Designing a minibinder for a bacterial pyrophosphokinase

The target is bacterial 2-amino-4-hydroxy-6-hydroxymethyldihydropteridine pyrophosphokinase.

Target sequence: MGRAYLSLGSNIDAGRWLAAGVAELRERFGRIDVSPVYRSAAVGFDGPDFLNLAVGLESDLGPEALNDWLHALEDRHGRVRGGDRYASRTLDVDIVLYDDLVLTGAGHLELPRGELRHAFVLKPMADIAPDLRHPVTGQTMAALWAAFPADKEPLSDEKLAL

Starting binder sequence: QEDLELLLDIFYGSRDFRRFFRRMRREFDMFIWQLLKVSDSGGGDDDDEKGKKIFKEFFKEFKKLFKKFLREVRRELDEFLEELKEQ

Folding the sequences together gives this model.
């Protein structure tokens, strides 16, 4: 068993696809920790906002097998029929952390995931795992969030219970 | 003609291609947001240095993501070309 933390994101019918992703994770892994949902504004492009959340779970799959399983989950919740083929996928599910592993970006899997430096990943992580330490810096998720500059990145609460 | 259409479908339909664009869109949104915040907070030489740091960080992430993307495109192209040889 390994402890995994995931980031889920969507910007196309996002409430529906986040709910579907969380439900499938619960079915496969049983009890999971789910953060509040956050909204980040689409500032540079004319398009829908992103919704994001974090999930913590115990995995009987190793990091590579879990990543493959998560990619299959994304494929089942694939493109909106008849939608823009160049648009973002309807649901992204990424491993942010797996135990205290450090894997460089040379392979398909990067741990810790680079987007952890952004508010849309860090805030949800701090909500569900405030005492979890970053495996490289040793700082807790709570400490990293407390040091995150106010208003550096767009982020607001979304009232969506999953 | 059919081979080109197949290549375009593989390229634009691939998970890696769509994930690259989604990640870049998010990086660009954060970049623009940060530039707007610097512009709103005031002017002077301090804003120039903040803007330079924001640009540097964005291009660092862009280069990292773009290199990963090119590796995946090369891998997918190599697989496609190998399939054509088997016809």
């Amino acid at each position: 068993m390994g402890r995994a933390y995931l980031s889920l994101g969507s910007n196309i019918d996002a409430g529906r696809w986040l709910a579907a992703g969380v439900a499938e994770l619960r079915e496969r892994f049983g009890r999971i920790d789910v953060s509040p949902v956050y909204r980040s504004a689409a500032v540079g492009f004319d398009g829908p906002d992103f919704l994001n959340l974090a999930v913590g779970l115990e995995s009987d799959l190793g990091p590579e097998a879990l990543n493959d399983w998560l990619h299959a989950l994304e494929d089942r919740h694939g493109r909106v029929r008849g939608g823009d083929r160049y648009a973002s996928r309807t649901l992204d599910v990424d491993i942010v952390l797996y135990d205290d592993l450090v894997l460089t970006g040379a392979g398909h899997l990067e741990l810790p995931r680079g987007e952890l430096r952004h508010a849309f990943v860090l805030k949800p992580m701090a909500d569900i795992a405030p005492d979890l330490r970053h495996p490289v810096t040793g700082q807790t998720m709570a400490a990293l969030w407390a040091a995150f500059p106010a208003d550096k990145e767009p982020l607001s609460d979304e009232k969506l219970a999953l | 003609q059919e081979d080109l259409e197949l290549l375009l479908d593989i390229f634009y339909g691939s998970r890696d291609f769509r994930r690259f664009f989604r990640r870049m869109r998010r990086e660009f949104d954060m970049f623009i947001w940060q530039l707007l915040k610097v512009s709103d907070s005031g002017g002077g030489d301090d804003d120039d240095e903040k803007g330079k740091k924001i640009f540097k960080e964005f291009f660092k992430e862009f280069k990292k993501l773009f290199k990963k993307f090119l590796r995946e495109v090369r891998r997918e192209l190599d697989e496609f070309l190998e399939e054509l040889k088997e016809q």

All structures and binding outcomes here are computed predictions rather than measurements.

1. In the starting binder, our first working design, Arg18 on helix 2 sits near the like-charged target Arg89. Would R18E bind the target better or worse? Worse, the prediction says, so Arg18 stays. Glu18 forms a salt bridge with target Arg79, but binder Arg19 loses its bridge to target Asp92, and binder Arg22 its hydrogen bond to target Asn11. Disturbing these neighbors may cost more than the new pairing returns.

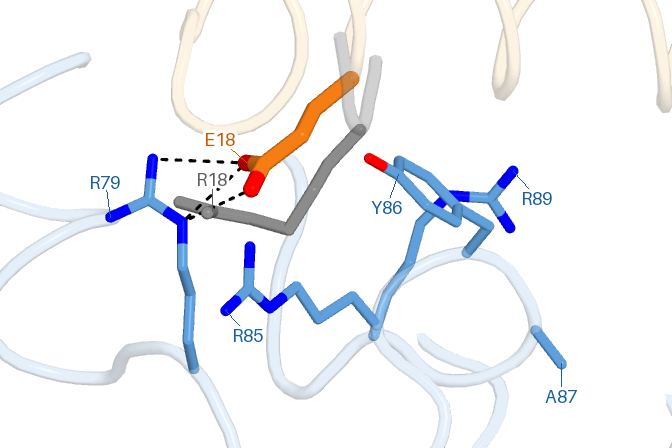
R18E is shown with the old side chain in gray, the new one in orange, and target residues including Arg79 and Arg89 in blue. The close-ups each come from a single predicted structure, whose polar contacts are dashed; some don't hold up in repeat predictions, and the text doesn't count them.

2. On helix 2, binder Arg22 contacts target Asn11, Arg89 and Asp92, binder Arg23 pairs with target Glu115, and binder Gln34 rests against target Lys152. If we swap in R22A+R23Y+Q34I, does the binder hold on any differently? Yes, its predicted hold is far weaker, and the variant is dropped. It cannot be placed reliably on the target. Removing positive charges that face acidic residues is a plausible cause, though no mutation is tested alone.

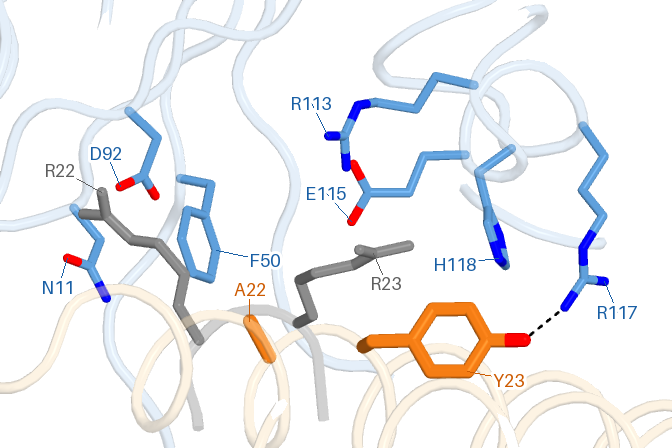
R22A+R23Y is shown near target Asn11, Phe50, Asp92 and Glu115.

3. Binder Arg19 pairs with target Glu74, Asp92 and Asp94. Farther along helix 2, Arg25 lies against target Phe45 and Phe50, while Arg26 hydrogen-bonds to target Ser40 and Asn52 and touches Phe50 and Phe120. Does R19W+R25T+R26E retain less affinity than the working design? Yes, it is predicted to retain far less, and is set aside. With no dependable bound structure, we can only suspect that changing residues at both the acidic patch and the aromatic surface removes too much support.

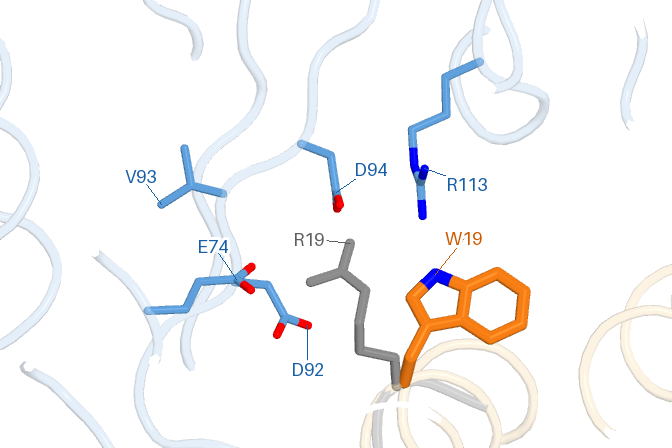
R19W, laid onto the earlier design's pose, is shown beside target Glu74, Asp92 and Asp94.

4. Binder Arg25 and Arg26 both touch target Phe50, whereas Leu36, later in the same helix, has no lasting target contact. Would R25S+R26F+L36V bind better or worse than the working design? Far worse in the prediction, so nothing carries forward. No clear binding arrangement emerges. Phenylalanine might seem suited to aromatic neighbors, but its side chain cannot replace arginine's hydrogen bonds, which may contribute to the loss.

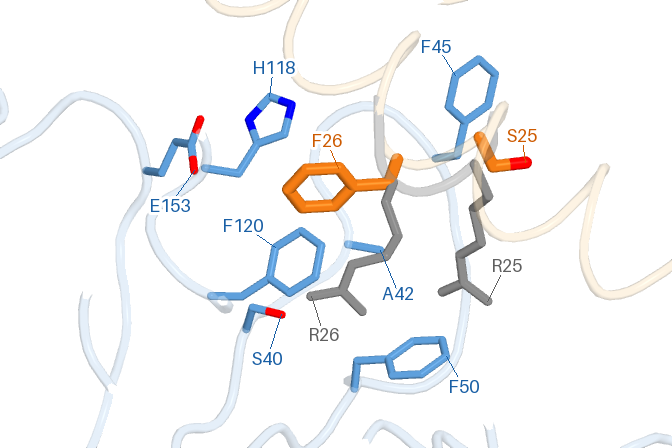
R25S+R26F is shown among target Ser40, Phe45, Phe50 and Phe120.

5. Besides binder Arg26, bonded to target Ser40 and Asn52, consider Ile32 on helix 2, against target Val43 and Gly44, and Lys64 on helix 3, paired with target Glu110. Does R26Q+I32M+K64R change the binder's hold? Yes, it is predicted to hold on better, and becomes the working design. Gln26 keeps the bond to target Asn52 and the packing against Phe50 and Phe120. Met32 touches target Val43, and Arg64 approaches the like-charged target Arg117. A neutral amide may suit the partly aromatic site around Gln26, but the gain belongs to the mutations as a group.

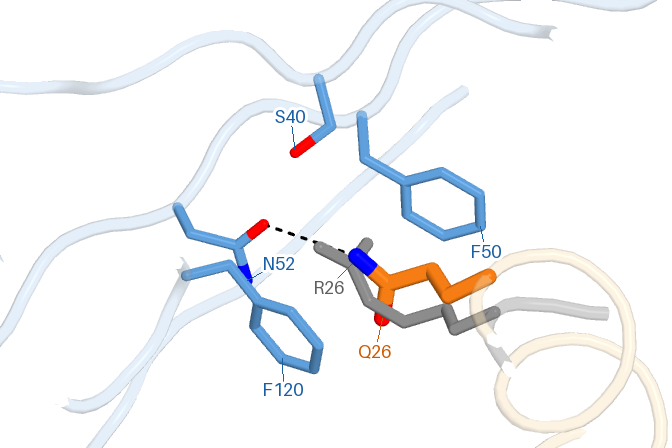
R26Q is shown with target Ser40, Phe50, Asn52 and Phe120.

6. Binder Arg25 now contacts target Phe45, Pro48 and Phe50, Asp29 on helix 2 meets target Ala42 and Val43, and Glu72 on helix 3 bonds to target His108. Does R25L+D29Y+E72Q retain less affinity? No, predicted affinity is about the same, and the working design stands. Leu25 keeps only target Phe50, while Tyr29 spreads over the target loop from Ala41 toward Phe50, bonding to the Pro48 backbone. Gln72 still bonds to target His108. The new packing may simply balance what is lost.

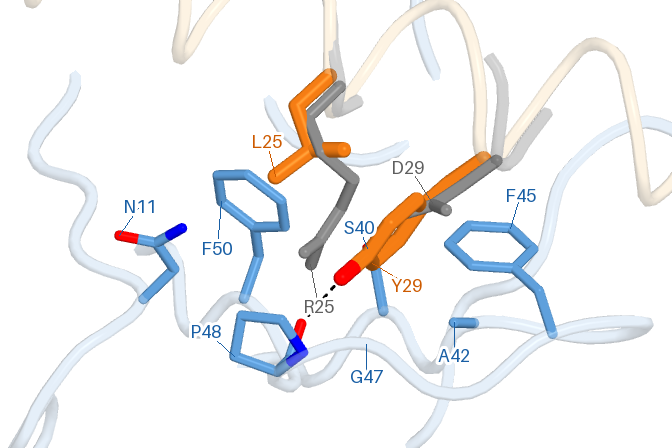
R25L+D29Y is shown against target Ala42, Phe45, Pro48 and Phe50.

7. Binder Tyr12 on helix 1 grazes target Tyr86, binder Gln26 sits among target Phe50, Asn52 and Phe120, and binder Leu36 just reaches target Val43. Would Y12L+Q26H+L36F bind better or worse? Predicted binding is far worse, and the variant is discarded. Its position on the target is uncertain. Gln26 is the most engaged of the replaced residues, so a poor fit of the rigid histidine ring is a reasonable, unproven suspect.

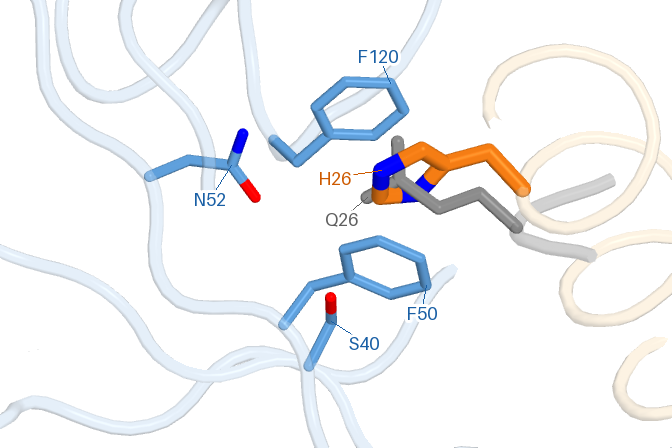
Q26H is shown beside target Ser40, Phe50, Asn52 and Phe120.

8. Binder Tyr12 brushes target Tyr86, binder Arg18 lies against target Arg89, and binder Glu72 bonds to target His108. With Y12W+R18I+E72Q, does the binder hold on any differently? Not really; the computed hold is much as before, and we keep the working design. Trp12 settles against target Tyr86, Ile18 has no persistent partner, and Gln72 only skims target His108. A positive charge at binder position 18 thus looks dispensable, suggesting that R18E suffers from adding glutamate more than from losing arginine.

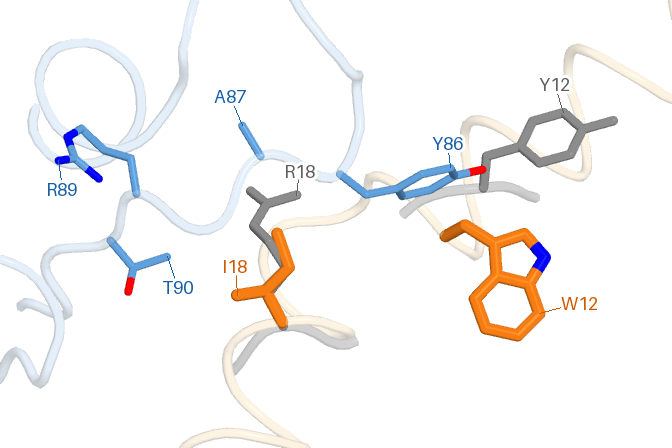
Y12W+R18I is shown near target Tyr86 and Arg89.

9. Along helix 2, binder Glu27 hydrogen-bonds to target His118, binder Asp29 bonds to the target Val43 backbone, and binder Lys37 pairs with target Asp151. Does E27L+D29E+K37R retain less affinity? Yes, it is expected to retain less, and is not kept. Leu27 touches target His118 without a hydrogen bond, Glu29 adds bonds to the backbone of target Gly44 and Phe45, and Arg37 preserves the salt bridge. The missing polar contact at binder position 27 may matter, as may binder Met32 losing touch with target Val43.

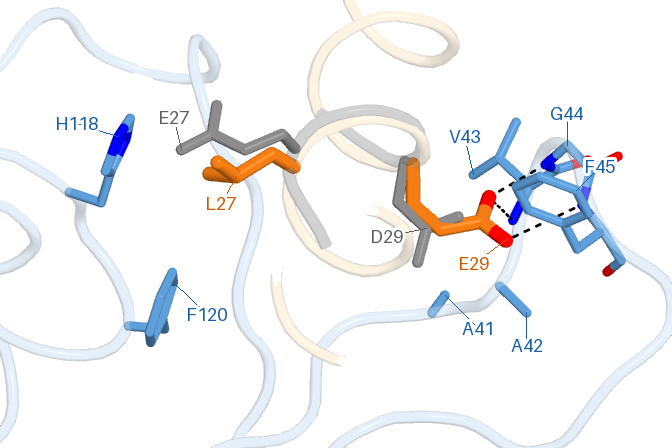
E27L+D29E is shown with target Val43, Gly44, Phe45 and His118.

10. Binder Arg25 and Asp29 bond to the target backbone at Pro48 and Val43, respectively. Trp33 on helix 2 bonds to the target Asp151 backbone and leans on Pro154. Would R25K+D29S+W33K bind better or worse? Far worse, by prediction, leaving the working design unchanged. There is no trustworthy complex to inspect. Trading tryptophan's broad ring for a flexible, charged chain could be costly, especially while the nearby loop contacts also change.

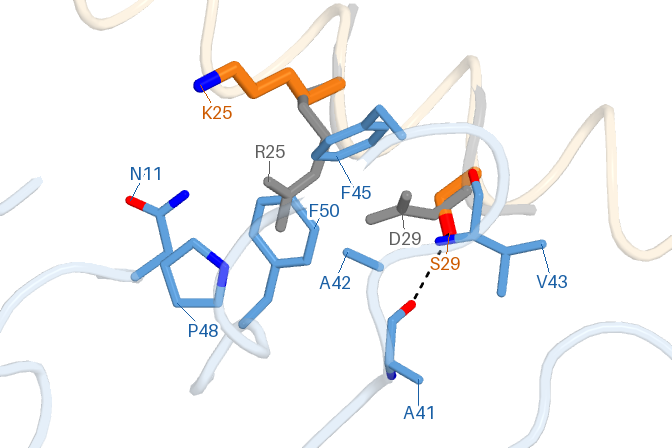
R25K+D29S is shown near target Val43, Phe45, Pro48 and Phe50.

11. Binder Leu8 on helix 1 has no regular target partner, Phe28 on helix 2 covers target Gly44 and Phe45, and binder Glu72 bonds to target His108. Does L8E+F28L+E72D retain less affinity? No, modelled affinity is about the same, and the mutations are not adopted. Glu8 still lacks a partner, Leu28 keeps target Phe45, and Asp72 hardly reaches target His108. Binder Trp33 gains packing against target Val43 and Glu153, which may offset small losses.

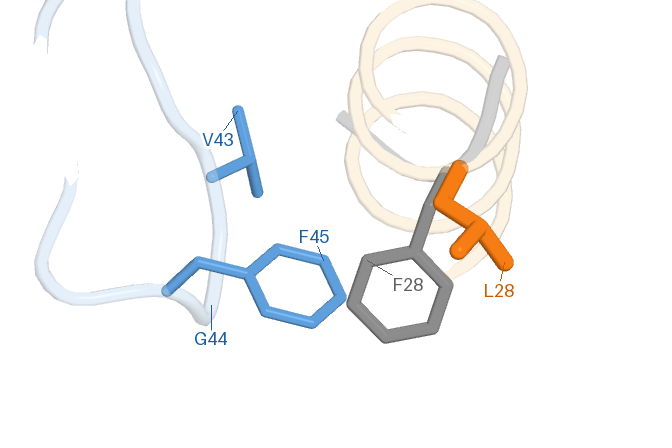
F28L is shown beside target Val43, Gly44 and Phe45.

12. Binder Ile54 on helix 3 makes no sustained contact with the target. If we swap in I54E, does the hold change? Yes, the predicted hold falls sharply, so Ile54 stays. Glu54 does not engage the target either, yet binder Glu72 and Arg75 lose their hydrogen bonds to target His108. Local contacts do not explain this. One possibility is that isoleucine helps the binder's helices pack together, and a charge there unsettles them.

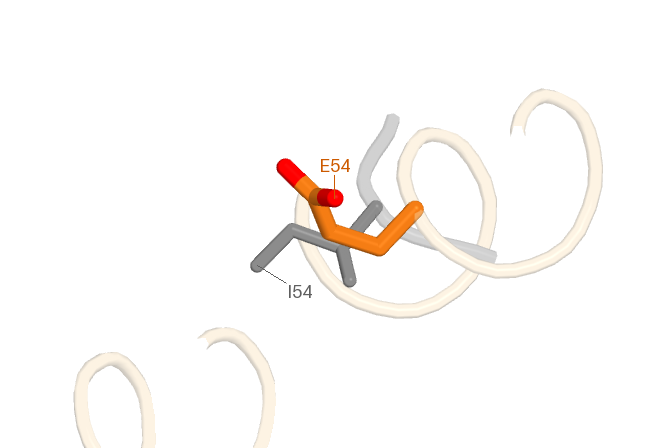
I54E is shown with no target residue close enough to draw.

13. Binder Arg25 rests on target Phe45 and Phe50, binder Glu27 bonds to target His118, and binder Lys37 pairs with target Asp151. Would R25L+E27D+K37Q bind better or worse? It is predicted to bind far worse and is dropped. No convincing placement is found. Since R25L is tolerated in variant 6, suspicion falls on aspartate's shorter reach or the removal of lysine's charge, although binder Tyr29 may compensate for Leu25 in that earlier variant.

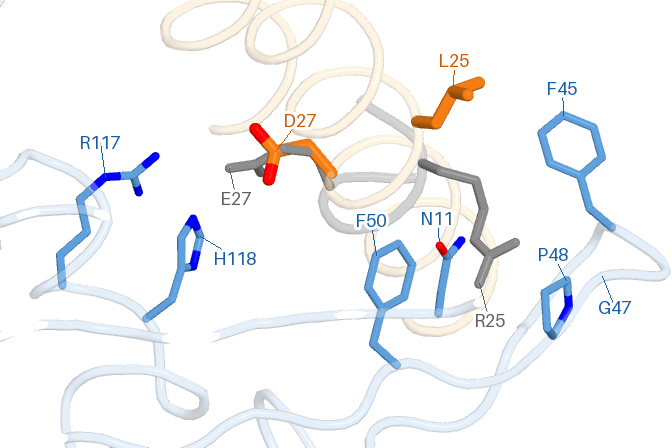
R25L+E27D, laid onto the earlier design's pose, is shown with target Phe45, Phe50, Arg117 and His118.

14. Binder Arg71 on helix 3 makes only glancing contact with target Ala106. Does R71Y retain less affinity than the working design? No, it is predicted to have more, and Tyr71 joins the working design. The tyrosine lies against target Ala106, Gly107 and His108, while binder Trp33 gains contact with target Val43 and binder Arg64 with target Gly114. Here a single mutation earns the credit, probably because a flat ring covers this loop better than a flexible arginine does.

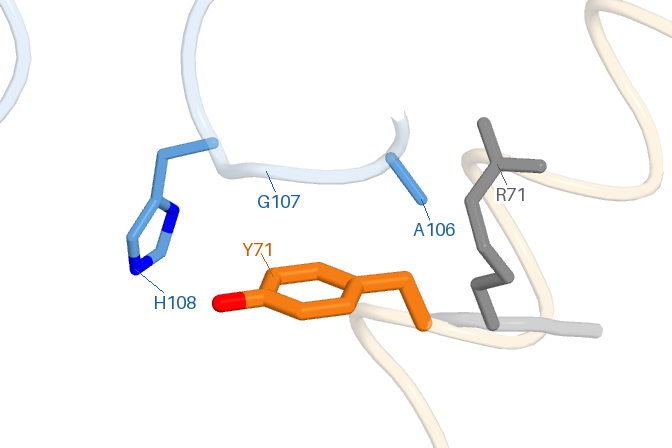
R71Y is shown against target Ala106, Gly107 and His108.

15. Binder Asp29 bonds to the target Val43 backbone. On helix 3, Lys68 sits near the like-charged target Arg113, and Arg75 bonds to target His108. Does D29W+K68Q+R75Y alter the hold? Yes, the binder loses much of its predicted hold, and the variant is rejected. Gln68 bonds to target Glu110 and Arg113, but Trp29 gives up the backbone bond while touching target Ala42 and Phe50, and Tyr75 leaves target His108. Binder Arg19 also loses target Asp94. These losses may outweigh the new contacts.

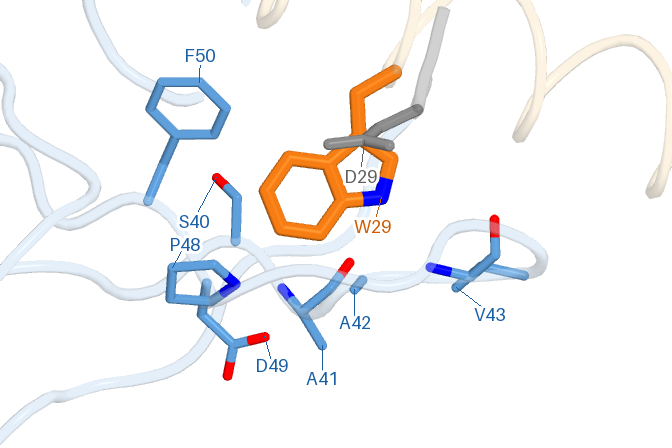
D29W is shown among target Ala42, Val43, Pro48 and Phe50.

16. Binder Arg19 pairs with target Glu74 and Asp94, binder Arg22 pairs with target Asp92 and touches Phe50 and Thr90, and binder Glu27 bonds to target His118. Would R19V+R22Y+E27Y bind better or worse? Far worse is the prediction, so the working design remains. The bound arrangement is unresolved. Stripping away partners for the target's acidic patch is a plausible reason, but the individual effects cannot be separated.

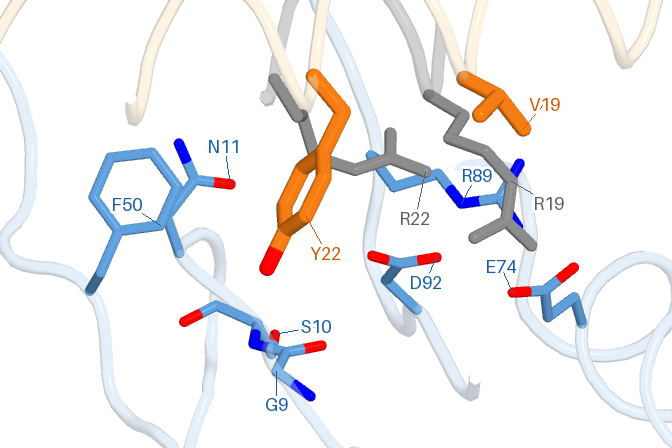
R19V+R22Y is shown near target Asn11, Phe50, Glu74 and Asp92.

17. Binder Arg22 pairs with target Asp92, binder Arg23 pairs with target Asp92, Asp94 and Glu115, and Met30 on helix 2 nestles against target His118, Phe120 and Glu153. With R22F+R23K+M30I, does the binder hold on any differently? Yes, it is predicted to hold better, and all three mutations carry forward. Phe22 fits against target Gly9, Ser10, Asn11, Phe50 and Asp92. Lys23 keeps the bridges to target Asp92 and Asp94, and Ile30 keeps methionine's partners. Aromatic packing may be able to replace a salt bridge here because binder positions 19 and 23 both remain positive, unlike in variants 2 and 16.

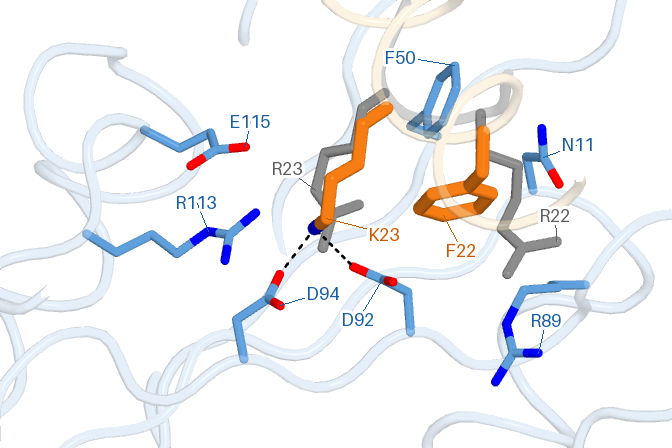
R22F+R23K is shown with target Asn11, Phe50, Asp92 and Asp94.

18. Binder Arg19 now contacts target His71 and Glu74, while binder Asp29 and Lys68 bond to the backbone of target Val43 and Gly107, respectively. Does R19K+D29S+K68Y retain less affinity? No, computed affinity is about the same, and the working design stands. Lys19 pairs with target Glu74, Asp92 and Asp94, Ser29 bonds to the backbone of target Ala41 and Val43, and Tyr68 rests on target His108 and Glu110. Binder Arg25 and Gln26 lose some contacts, perhaps cancelling any gain.

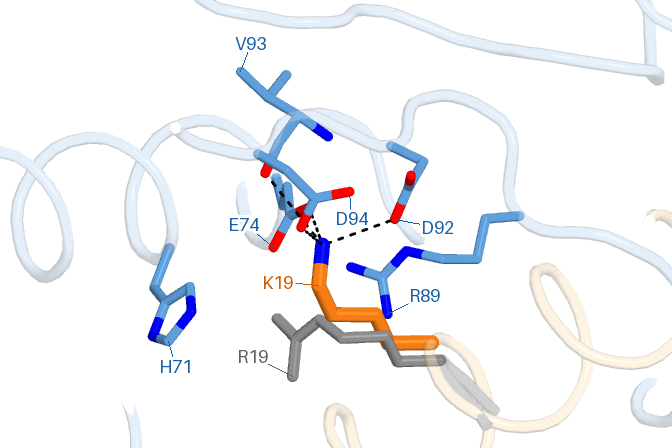
R19K is shown beside target His71, Glu74, Asp92 and Asp94.

The best design is variant 17, which carries R22F+R23K+R26Q+M30I+I32M+K64R+R71Y. It is predicted to bind far better than the starting binder, and its interface is modelled with confidence.

Final binder sequence: QEDLELLLDIFYGSRDFRRFFFKMRQEFDIFMWQLLKVSDSGGGDDDDEKGKKIFKEFFKEFKRLFKKFLYEVRRELDEFLEELKEQ

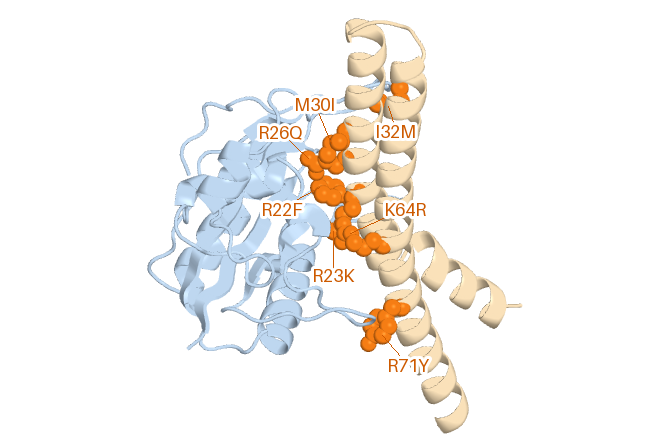
The whole final complex is shown with the target in pale blue, the binder in pale orange, and side chains that differ from the start as orange spheres.

The predictions favor a binder whose helix 2 carries most of the interface. Positions 19 and 23 suit positive side chains facing target Glu74, Asp92 and Asp94. With those in place, phenylalanine at 22 fits against target Gly9 to Asn11 and Phe50. Glutamine at 26 supplies hydrogen bonds to target Ser40 and Asn52 amid aromatic rings, and glutamate at 27 reaches target His118. Hydrophobic side chains at binder positions 28, 30, 32 and 33 cover target Val43, Phe45, Phe120 and Pro154. On helix 3, tyrosine at 71, against target Gly107 and His108, is the only gain traced to a single mutation.

The predictions disfavor glutamate at binder positions 18 and 54, even though 54 makes no lasting target contact. Less certainly, because the mutations come in groups, they argue against removing the positive charge at 19 or 23, placing an acid or a ring at 26, and replacing binder Glu27 or Trp33. They also favor judging each new contact by what happens around it, since an added salt bridge or hydrogen bond can come with weaker predicted binding when other contacts slip.